The target was the 16S rRNA (guanine(966)-N(2))-methyltransferase RsmD from a Rhodothermales bacterium.

Target sequence: MRIIAGSLKRRTLSIPKGLDVRPTTDRVREAVFSWIVSRVDLEGLNVLDLFAGSGALAFEAISRGADEALLVEKSPRIADVIRQNADHLGISDQVRVASADALTWLGRSSAQFDLVFADPPYDYPDFESLPDAVLSRLTPDGILILEHGKPGQYEEHPQLVDQRRYGRTNVAFFRPDADTEEIAEDT

Starting minibinder: PPSDYRMSERDARFLLRRARKRGAPTDAGEVRAFLRDPANRDLVAAFQEDGGPEDVIDAFIAVYEALQ

Structure prediction before any mutation:
């Protein structure tokens, strides 16, 4: 796996051994970041990766100008691989890894983020409630990028601002203020 | 007996970087006051899973002084 663009372009990441985890493909990651950069300047943004795995999404964001990333990974062994990747890339000061369950971590933290990635395992039991759990942790202009496999999962969610399908991967995009009711109140 | 509440050098360097970009001073006592300021509480919030904000600040200052 490798970084696609930015200051770390073409650098490689170690993948945790013994895990049957399918990381986001280079194509899906490129498409997701193409969506992001057409709408947001990544320079100086703070990133959260709630189901970090290899850390590929967070590291790509840093390579493209994000200021820092917090990565949540419940496996201590996988968390150590993420830290080793950050060391290898020379960005250890921009990366923190919390060895915790994602929703437990969210319940304990008041931190706010400009960009949140969530790529839970396909059998994750809380897909339906996950966007609401994250939305209070977004800055006012923040974005949640949620990878999932169930077409139409979030189509009625009021904060959903876009959906894209990249092969078999569905990606949902959320903002805290997707509703246009605020415009009516100002008139 | 030794304290059980320690921040890794890695986490301390991460927090130090955040603080310095926000304009934190270099003196340890002044950095402590800087991190206690409500305007800067977001800098510490990402570490609160291990304790309250004062516990995080105390652990950071202990490592920060050692890094000097």
């Amino acid at each position: 796996m490798r970084i696609i663009a930015g200051s770390l372009k073409r650098r490689t990441l170690s993948i945790p051994k013994g895990l049957d985890v399918r990381p986001t493909t280079d194509r899906v990651r490129e498409a997701v970041f193409s969506w992001i950069v057409s709408r947001v300047d990544l320079e100086g943004l703070n990133v959260l990766d709630l189901f970090a795995g290899s850390g590929a999404l967070a590291f790509e964001a840093i390579s493209r100008g994000a200021d820092e990333a917090l990565l949540v990974e419940k496996s201590p062994r996988i968390a150590d691989v993420i830290r080793q990747n950050a060391d290898h890339l020379g960005i250890s000061d921009q990366v923190r890894v919390a060895s915790a369950d994602a929703l437990t971590w969210l319940g304990r933290s008041s931190a706010q983020f400009d960009l949140v990635f969530a790529d839970p395992p396909y059998d994750y039991p809380d897909f339906e409630s996950l966007p609401d759990a994250v939305l209070s942790r977004l800055t006012p202009d923040g974005i949640l990028i949620l990878e999932h496999g169930k077409p139409g999962q979030y189509e009625e969610h009021p904060q959903l601002v876009d959906q894209r399908r990249y092969g078999r991967t569905n990606v949902a995009f959320f903002r805290p203020d997707a509703d246009t009711e605020e415009i009516a109140e100002d008139t | 007996p030794p304290s059980d509440y320690r921040m890794s050098e890695r986490d301390a360097r991460f927090l130090l970087r955040r603080a310095r970009k926000r304009g934190a001073p270099t003196d340890a006592g002044e950095v402590r006051a800087f991190l206690r300021d409500p305007a800067n509480r977001d800098l510490v919030a990402a570490f609160q899973e291990d304790g309250g904000p004062e516990d995080v600040i105390d652990a950071f200052i202990a490592v920060y002084e050692a890094l000097q």

All structures, and all verdicts on whether a change helped or hurt binding, were computed rather than measured.

The first round changed binder alanine 46 to proline and glutamine 48 to glutamate, both in helix 3, and the pair was predicted to bind better. Pro46 kept the backbone hydrogen bond to target Arg96 and added packing against target Ala111. Gln48 had only grazed target Arg108 and Ser110, whereas Glu48 hydrogen-bonded to both the backbone and side chain of Ser110, a job well suited to a carboxylate. Either substitution could have been responsible, and both entered the parent sequence, the best design so far.

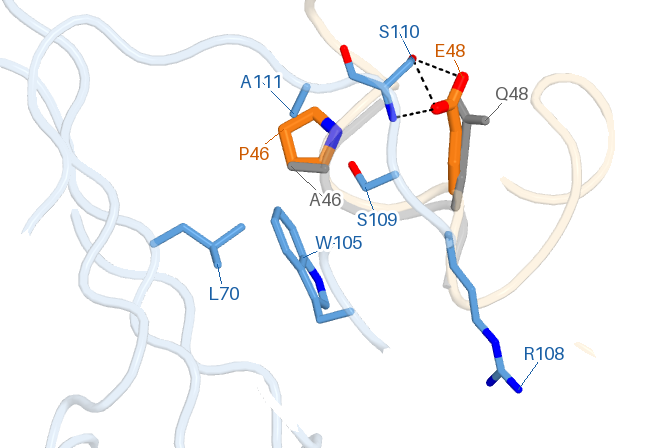
Alanine 46 to proline and glutamine 48 to glutamate, with old side chains in gray, new ones in orange and target residues, including Ser110 and Ala111, in blue. Dashes in these pictures mark polar contacts in a single prediction; the text goes by what most predictions agree on, which may be fewer bonds.

Round 2 changed aspartate 50 to glutamate in binder helix 3, and predicted affinity increased. Both residues formed a salt bridge with target Arg96, so the contacts alone did not explain the gain. The extra methylene may have let the carboxylate meet the arginine with less strain. Glu50 was carried forward.

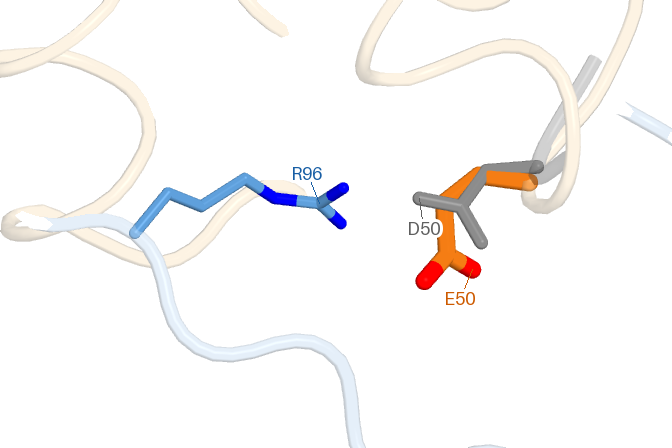
Aspartate 50 to glutamate, beside target Arg96.

In round 3, binder phenylalanine 14 to tyrosine and phenylalanine 47 to tyrosine together gave a large predicted loss. Phe14, in helix 1, had rested against target Glu68, Gln94, Val95 and Arg96, while Phe47, in helix 3, also leaned on Arg96. The variant could not be placed reliably on the target. A buried hydroxyl needs both space and a hydrogen-bond partner, which one or both sites may have lacked. The parent sequence stayed unchanged, as it did after every loss.

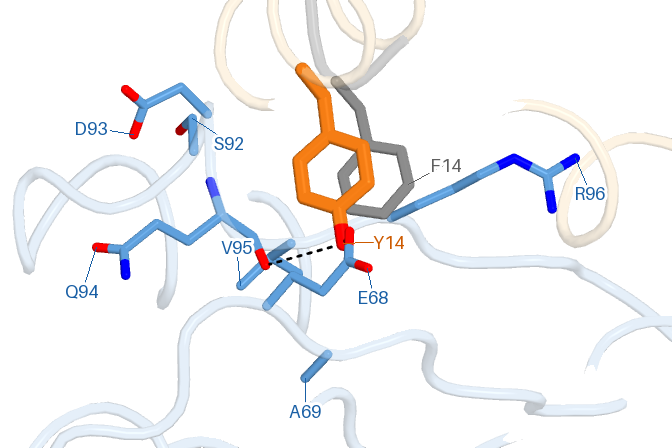
Phenylalanine 14 to tyrosine, among target Glu68, Gln94, Val95 and Arg96.

Round 4 combined aspartate 11 to glutamate in binder helix 1 with phenylalanine 47 to tryptophan, and ranked worse. Glu11 preserved the packing and salt bridge with target Arg96, and Trp47 still lay against that same arginine. With the partners unchanged, the cause was unclear, although one of the larger side chains may have fitted less comfortably.

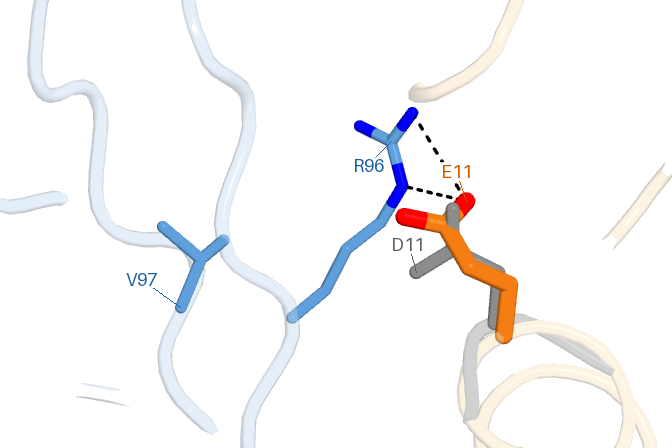
Aspartate 11 to glutamate, with target Arg96 and Val97.

Changing binder arginine 10 to aspartate in round 5 made predicted affinity decrease sharply. From helix 1, Arg10 had lain along target Arg83 and formed a salt bridge with target Asp87, but Asp10 made no lasting contact. An acid might look attractive next to Arg83, yet aspartate was probably too short to replace the packing, and it carried the same charge as Asp87.

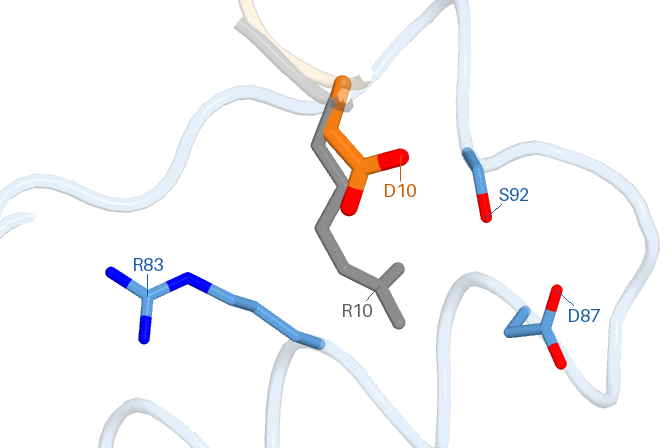
Arginine 10 to aspartate, with target Arg83, Asp87 and Ser92.

Round 6 paired arginine 10 to glutamate with aspartate 11 to tryptophan, and this binder was predicted to bind far worse. No dependable arrangement of the complex emerged. The substitutions removed the charges that had paired binder Arg10 with target Asp87 and binder Asp11 with target Arg96. Losing both plausibly loosened helix 1, though their shares could not be separated.

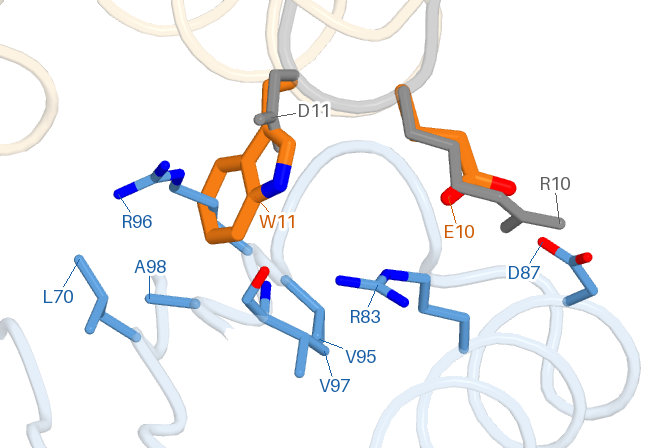
Arginine 10 to glutamate and aspartate 11 to tryptophan, overlaid on the parent's pose near target Arg83, Asp87 and Arg96.

In round 7, binder proline 46 to glutamate had a strongly negative predicted effect. Glu46 retained the backbone hydrogen bond to target Arg96 and the contact with Ala111, and even reached target Phe113. However, it also brought a negative charge close to target Glu68. That repulsion, perhaps along with the loss of proline's rigidity, seemed to outweigh the added packing.

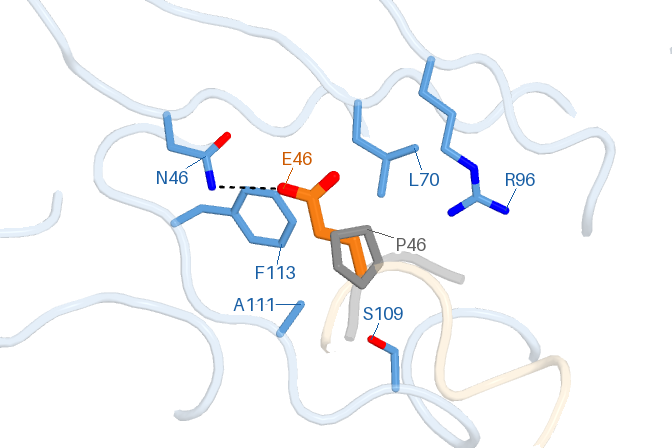
Proline 46 to glutamate, near target Arg96, Ala111 and Phe113.

Round 8 tried phenylalanine 14 to serine with phenylalanine 47 to tyrosine, and the binder ranked far worse. Its position on the target became uncertain. A small, polar serine could hardly have covered the surface from target Glu68 to Arg96 as the ring had. Still, Tyr47 was also present in round 3, so it could have contributed to both losses.

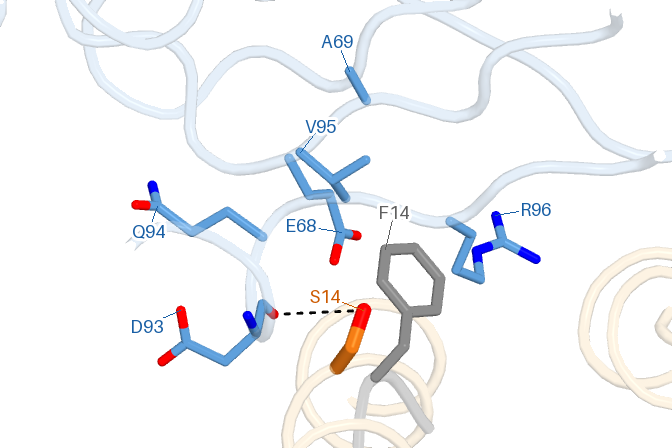
Phenylalanine 14 to serine, facing target Glu68, Gln94, Val95 and Arg96.

Binder phenylalanine 47 to valine, alone in round 9, produced a large predicted loss. Phe47's only steady partner had been target Arg96, yet without the ring the model found no convincing way to dock the binder. An aromatic face offers arginine a broad surface that a short, branched valine probably could not supply. A residue with few partners could evidently matter a great deal.

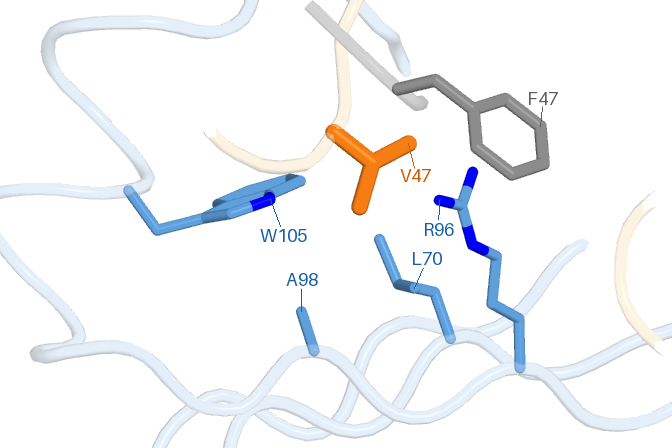
Phenylalanine 47 to valine, with target Leu70, Arg96, Ala98 and Trp105.

Round 10 changed binder proline 46 to methionine and glutamate 48 to histidine, and predicted affinity decreased. Met46 kept the backbone bond to target Arg96 but traded Ala111 for Leu70 and Phe113. His48 lay against target Arg108 and Ser109, giving up the hydrogen bonds to Ser110. Elsewhere, binder Ala45 lost its backbone bond to target Ser109, while binder Arg10 gained a hydrogen bond to target Ser92. The new contacts apparently did not repay the weakened hold on the Ser109 to Ala111 loop.

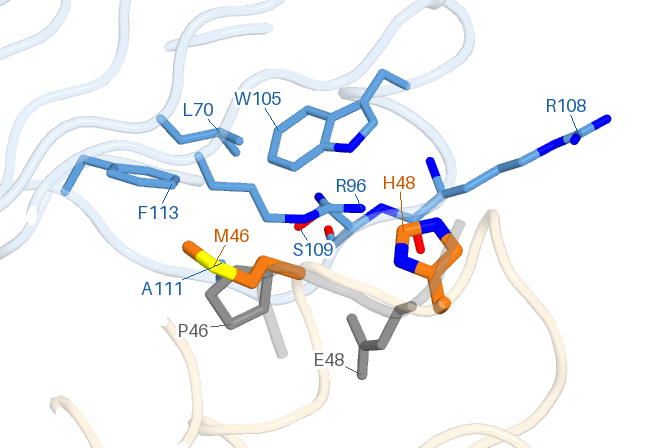
Proline 46 to methionine and glutamate 48 to histidine, near target Leu70, Arg108, Ser109 and Phe113.

With arginine 17 to threonine and glutamate 50 to arginine, the round 11 binder was predicted to bind much worse. Arg17, in helix 1, had held target Asp67 through a salt bridge and a bond to its backbone, while touching Asp93 and Gln94. Threonine lacked that reach and charge, and Arg50 put a positive charge where an acid had paired with target Arg96. Either could explain why no trustworthy complex was obtained.

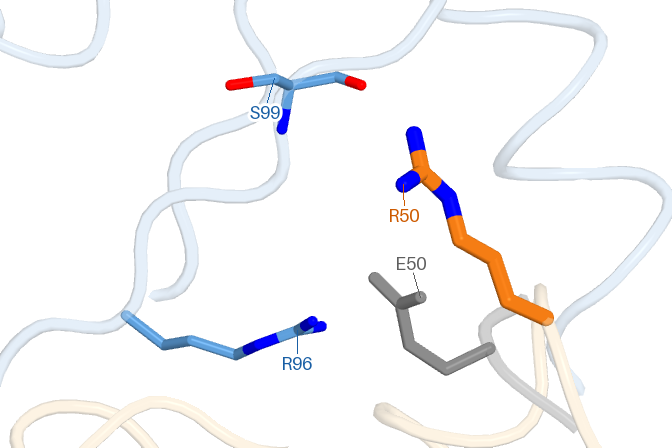
Glutamate 50 to arginine, superimposed on the parent's pose beside target Arg96 and Ser99.

Round 12 changed binder glutamate 49 to alanine and glycine 51 to alanine, for a predicted gain. Glu49, in helix 3, had formed a salt bridge with target Arg96, hydrogen-bonded to Trp105 and packed against Trp105 and Arg108. Ala49 kept only the Trp105 packing, and loop position 51 had no stable target contact before or after.

The contacts therefore did not account for the result. Perhaps Glu49 was costly to bury when binder Asp11 and Glu50 already paired with Arg96, or perhaps replacing glycine stiffened the loop. Both alanines joined the parent sequence.

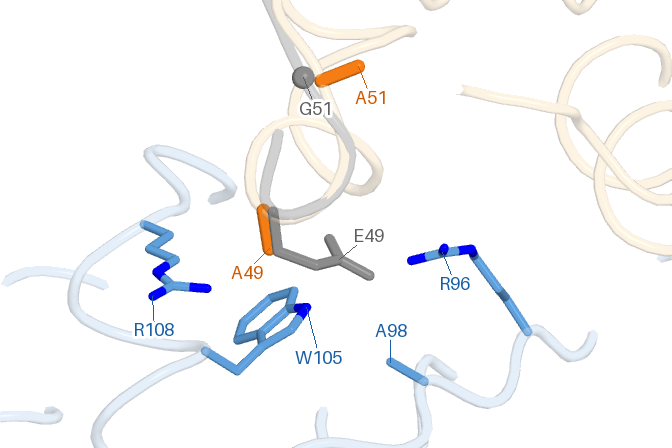
Glutamate 49 to alanine and glycine 51 to alanine, with target Arg96, Trp105 and Arg108.

In round 13, binder arginine 18 to leucine plus alanine 45 to serine ranked worse. Leu18, in helix 1, still touched target Glu68 but could not keep the salt bridge, although binder Lys21 picked one up with that glutamate. Ser45, in helix 3, reproduced alanine's contacts with target Ser109 and Ala111. The missing arginine was thus the likelier cause, but it was not tested alone.

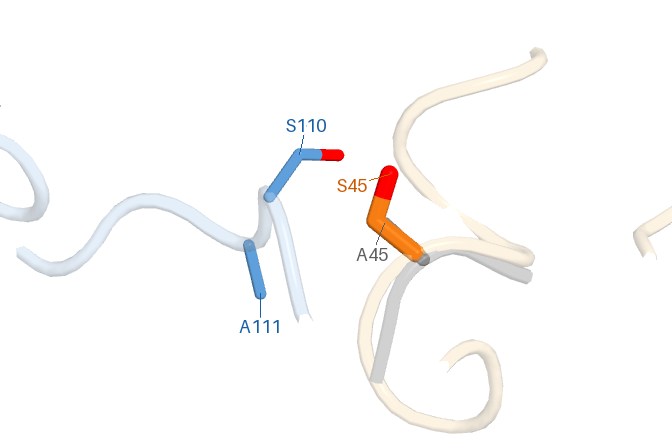
Alanine 45 to serine, next to target Ser110 and Ala111.

Round 14 brought binder phenylalanine 14 to aspartate together with alanine 49 to leucine, and the predicted effect was strongly negative. The binding geometry was left unresolved. Asp14 replaced a broad ring with a small acid near target Glu68, probably costing packing and adding repulsion. Leu49 might also have crowded target Trp105, where alanine had fitted.

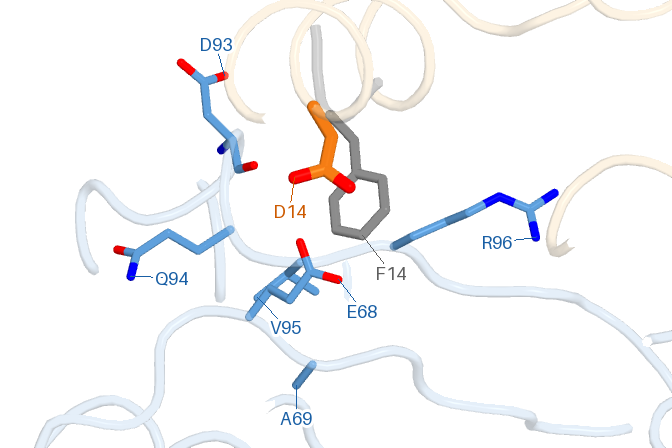
Phenylalanine 14 to aspartate, overlaid on the parent's pose among target Glu68, Gln94, Val95 and Arg96.

Binder glutamate 48 to valine and valine 63 to glutamine came in round 15, and predicted affinity decreased. Val48 lost the hydrogen bonds to target Ser110 and merely brushed Arg108. As in round 10, binder Ala45 lost its backbone bond to target Ser109, though binder Ala49 now touched that serine. This suggested that Glu48 helped seat helix 3 against the loop. Position 63, in helix 4, had no persistent target contact either way, but could have affected the binder's fold.

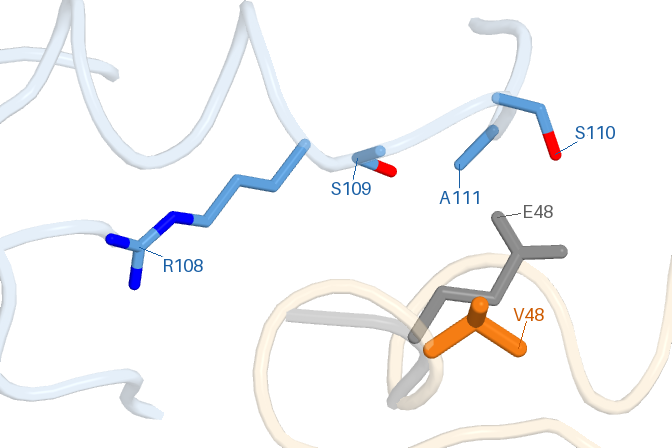
Glutamate 48 to valine, along target Arg108, Ser109, Ser110 and Ala111.

Round 16 changed binder aspartate 11 to lysine and proline 46 to isoleucine, giving a predicted loss. The binder sat differently on the target, with Lys11 pairing with target Asp93 where Asp11 had paired with Arg96. Ile46 kept the backbone bond to Arg96 but leaned on target Asn46 instead of Ala111. The charge reversal may have driven the shift, and a new salt bridge did not guarantee a better fit.

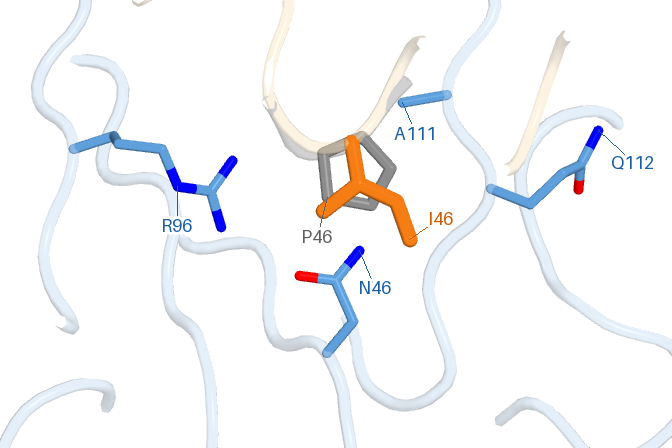
Proline 46 to isoleucine, with the parent binder laid onto the new pose near target Asn46, Arg96 and Ala111.

In round 17, binder arginine 10 to tryptophan with glutamate 48 to tyrosine ranked far worse. The modelling gave no reliable placement. Tryptophan could not replace the salt bridge to target Asp87, and tyrosine was unlikely to mimic the carboxylate's bonds to target Ser110, so both contacting helices may have lost an anchor.

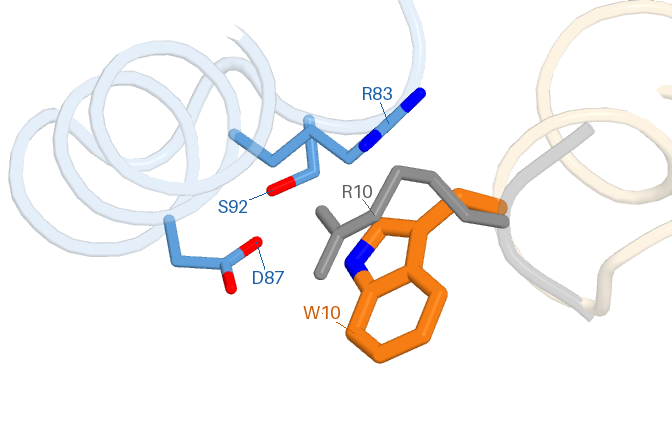
Arginine 10 to tryptophan, superimposed on the parent's pose by target Arg83, Asp87 and Ser92.

The best design overall was the parent sequence from round 12, carrying Pro46, Glu48, Ala49, Glu50 and Ala51. It was predicted to bind far better than the starting minibinder, and its interface was modelled with confidence.

Final sequence: PPSDYRMSERDARFLLRRARKRGAPTDAGEVRAFLRDPANRDLVAPFEAEAGPEDVIDAFIAVYEALQ

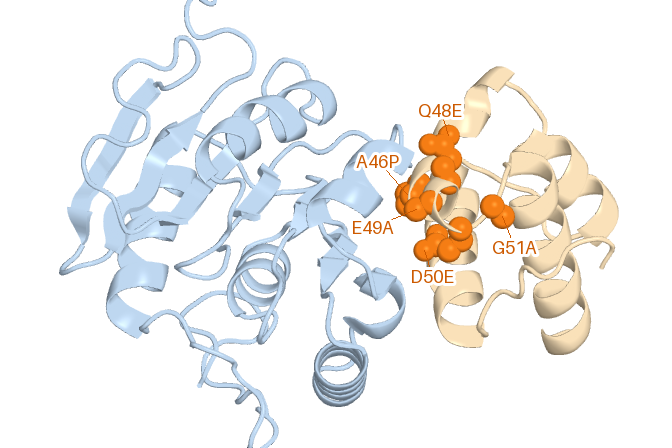
The final complex, with the target in pale blue, the binder in pale orange and side chains that differ from the start as orange spheres.

Taken together, the predictions favored a binder that surrounded target Arg96, with acids at binder Asp11 and Glu50, phenylalanines at 14 and 47, and a backbone hydrogen bond from position 46. On helix 1 they favored long, basic side chains facing the target's acids: Arg10 for Asp87, Arg17 and Lys21 for Asp67, and Arg18 for Glu68, although Lys21 was never varied. In and just after helix 3, they favored Pro46 together with Glu48 against the target's Ser110 and Ala111, and alanines together at 49 and 51.

The clearest things to avoid, each predicted from a single substitution, were aspartate at binder position 10, glutamate at 46 and valine at 47. Paired substitutions also argued against replacing either phenylalanine even with another aromatic, putting positive charge at 11 or 50, or giving up the hydrogen bonds of Glu48.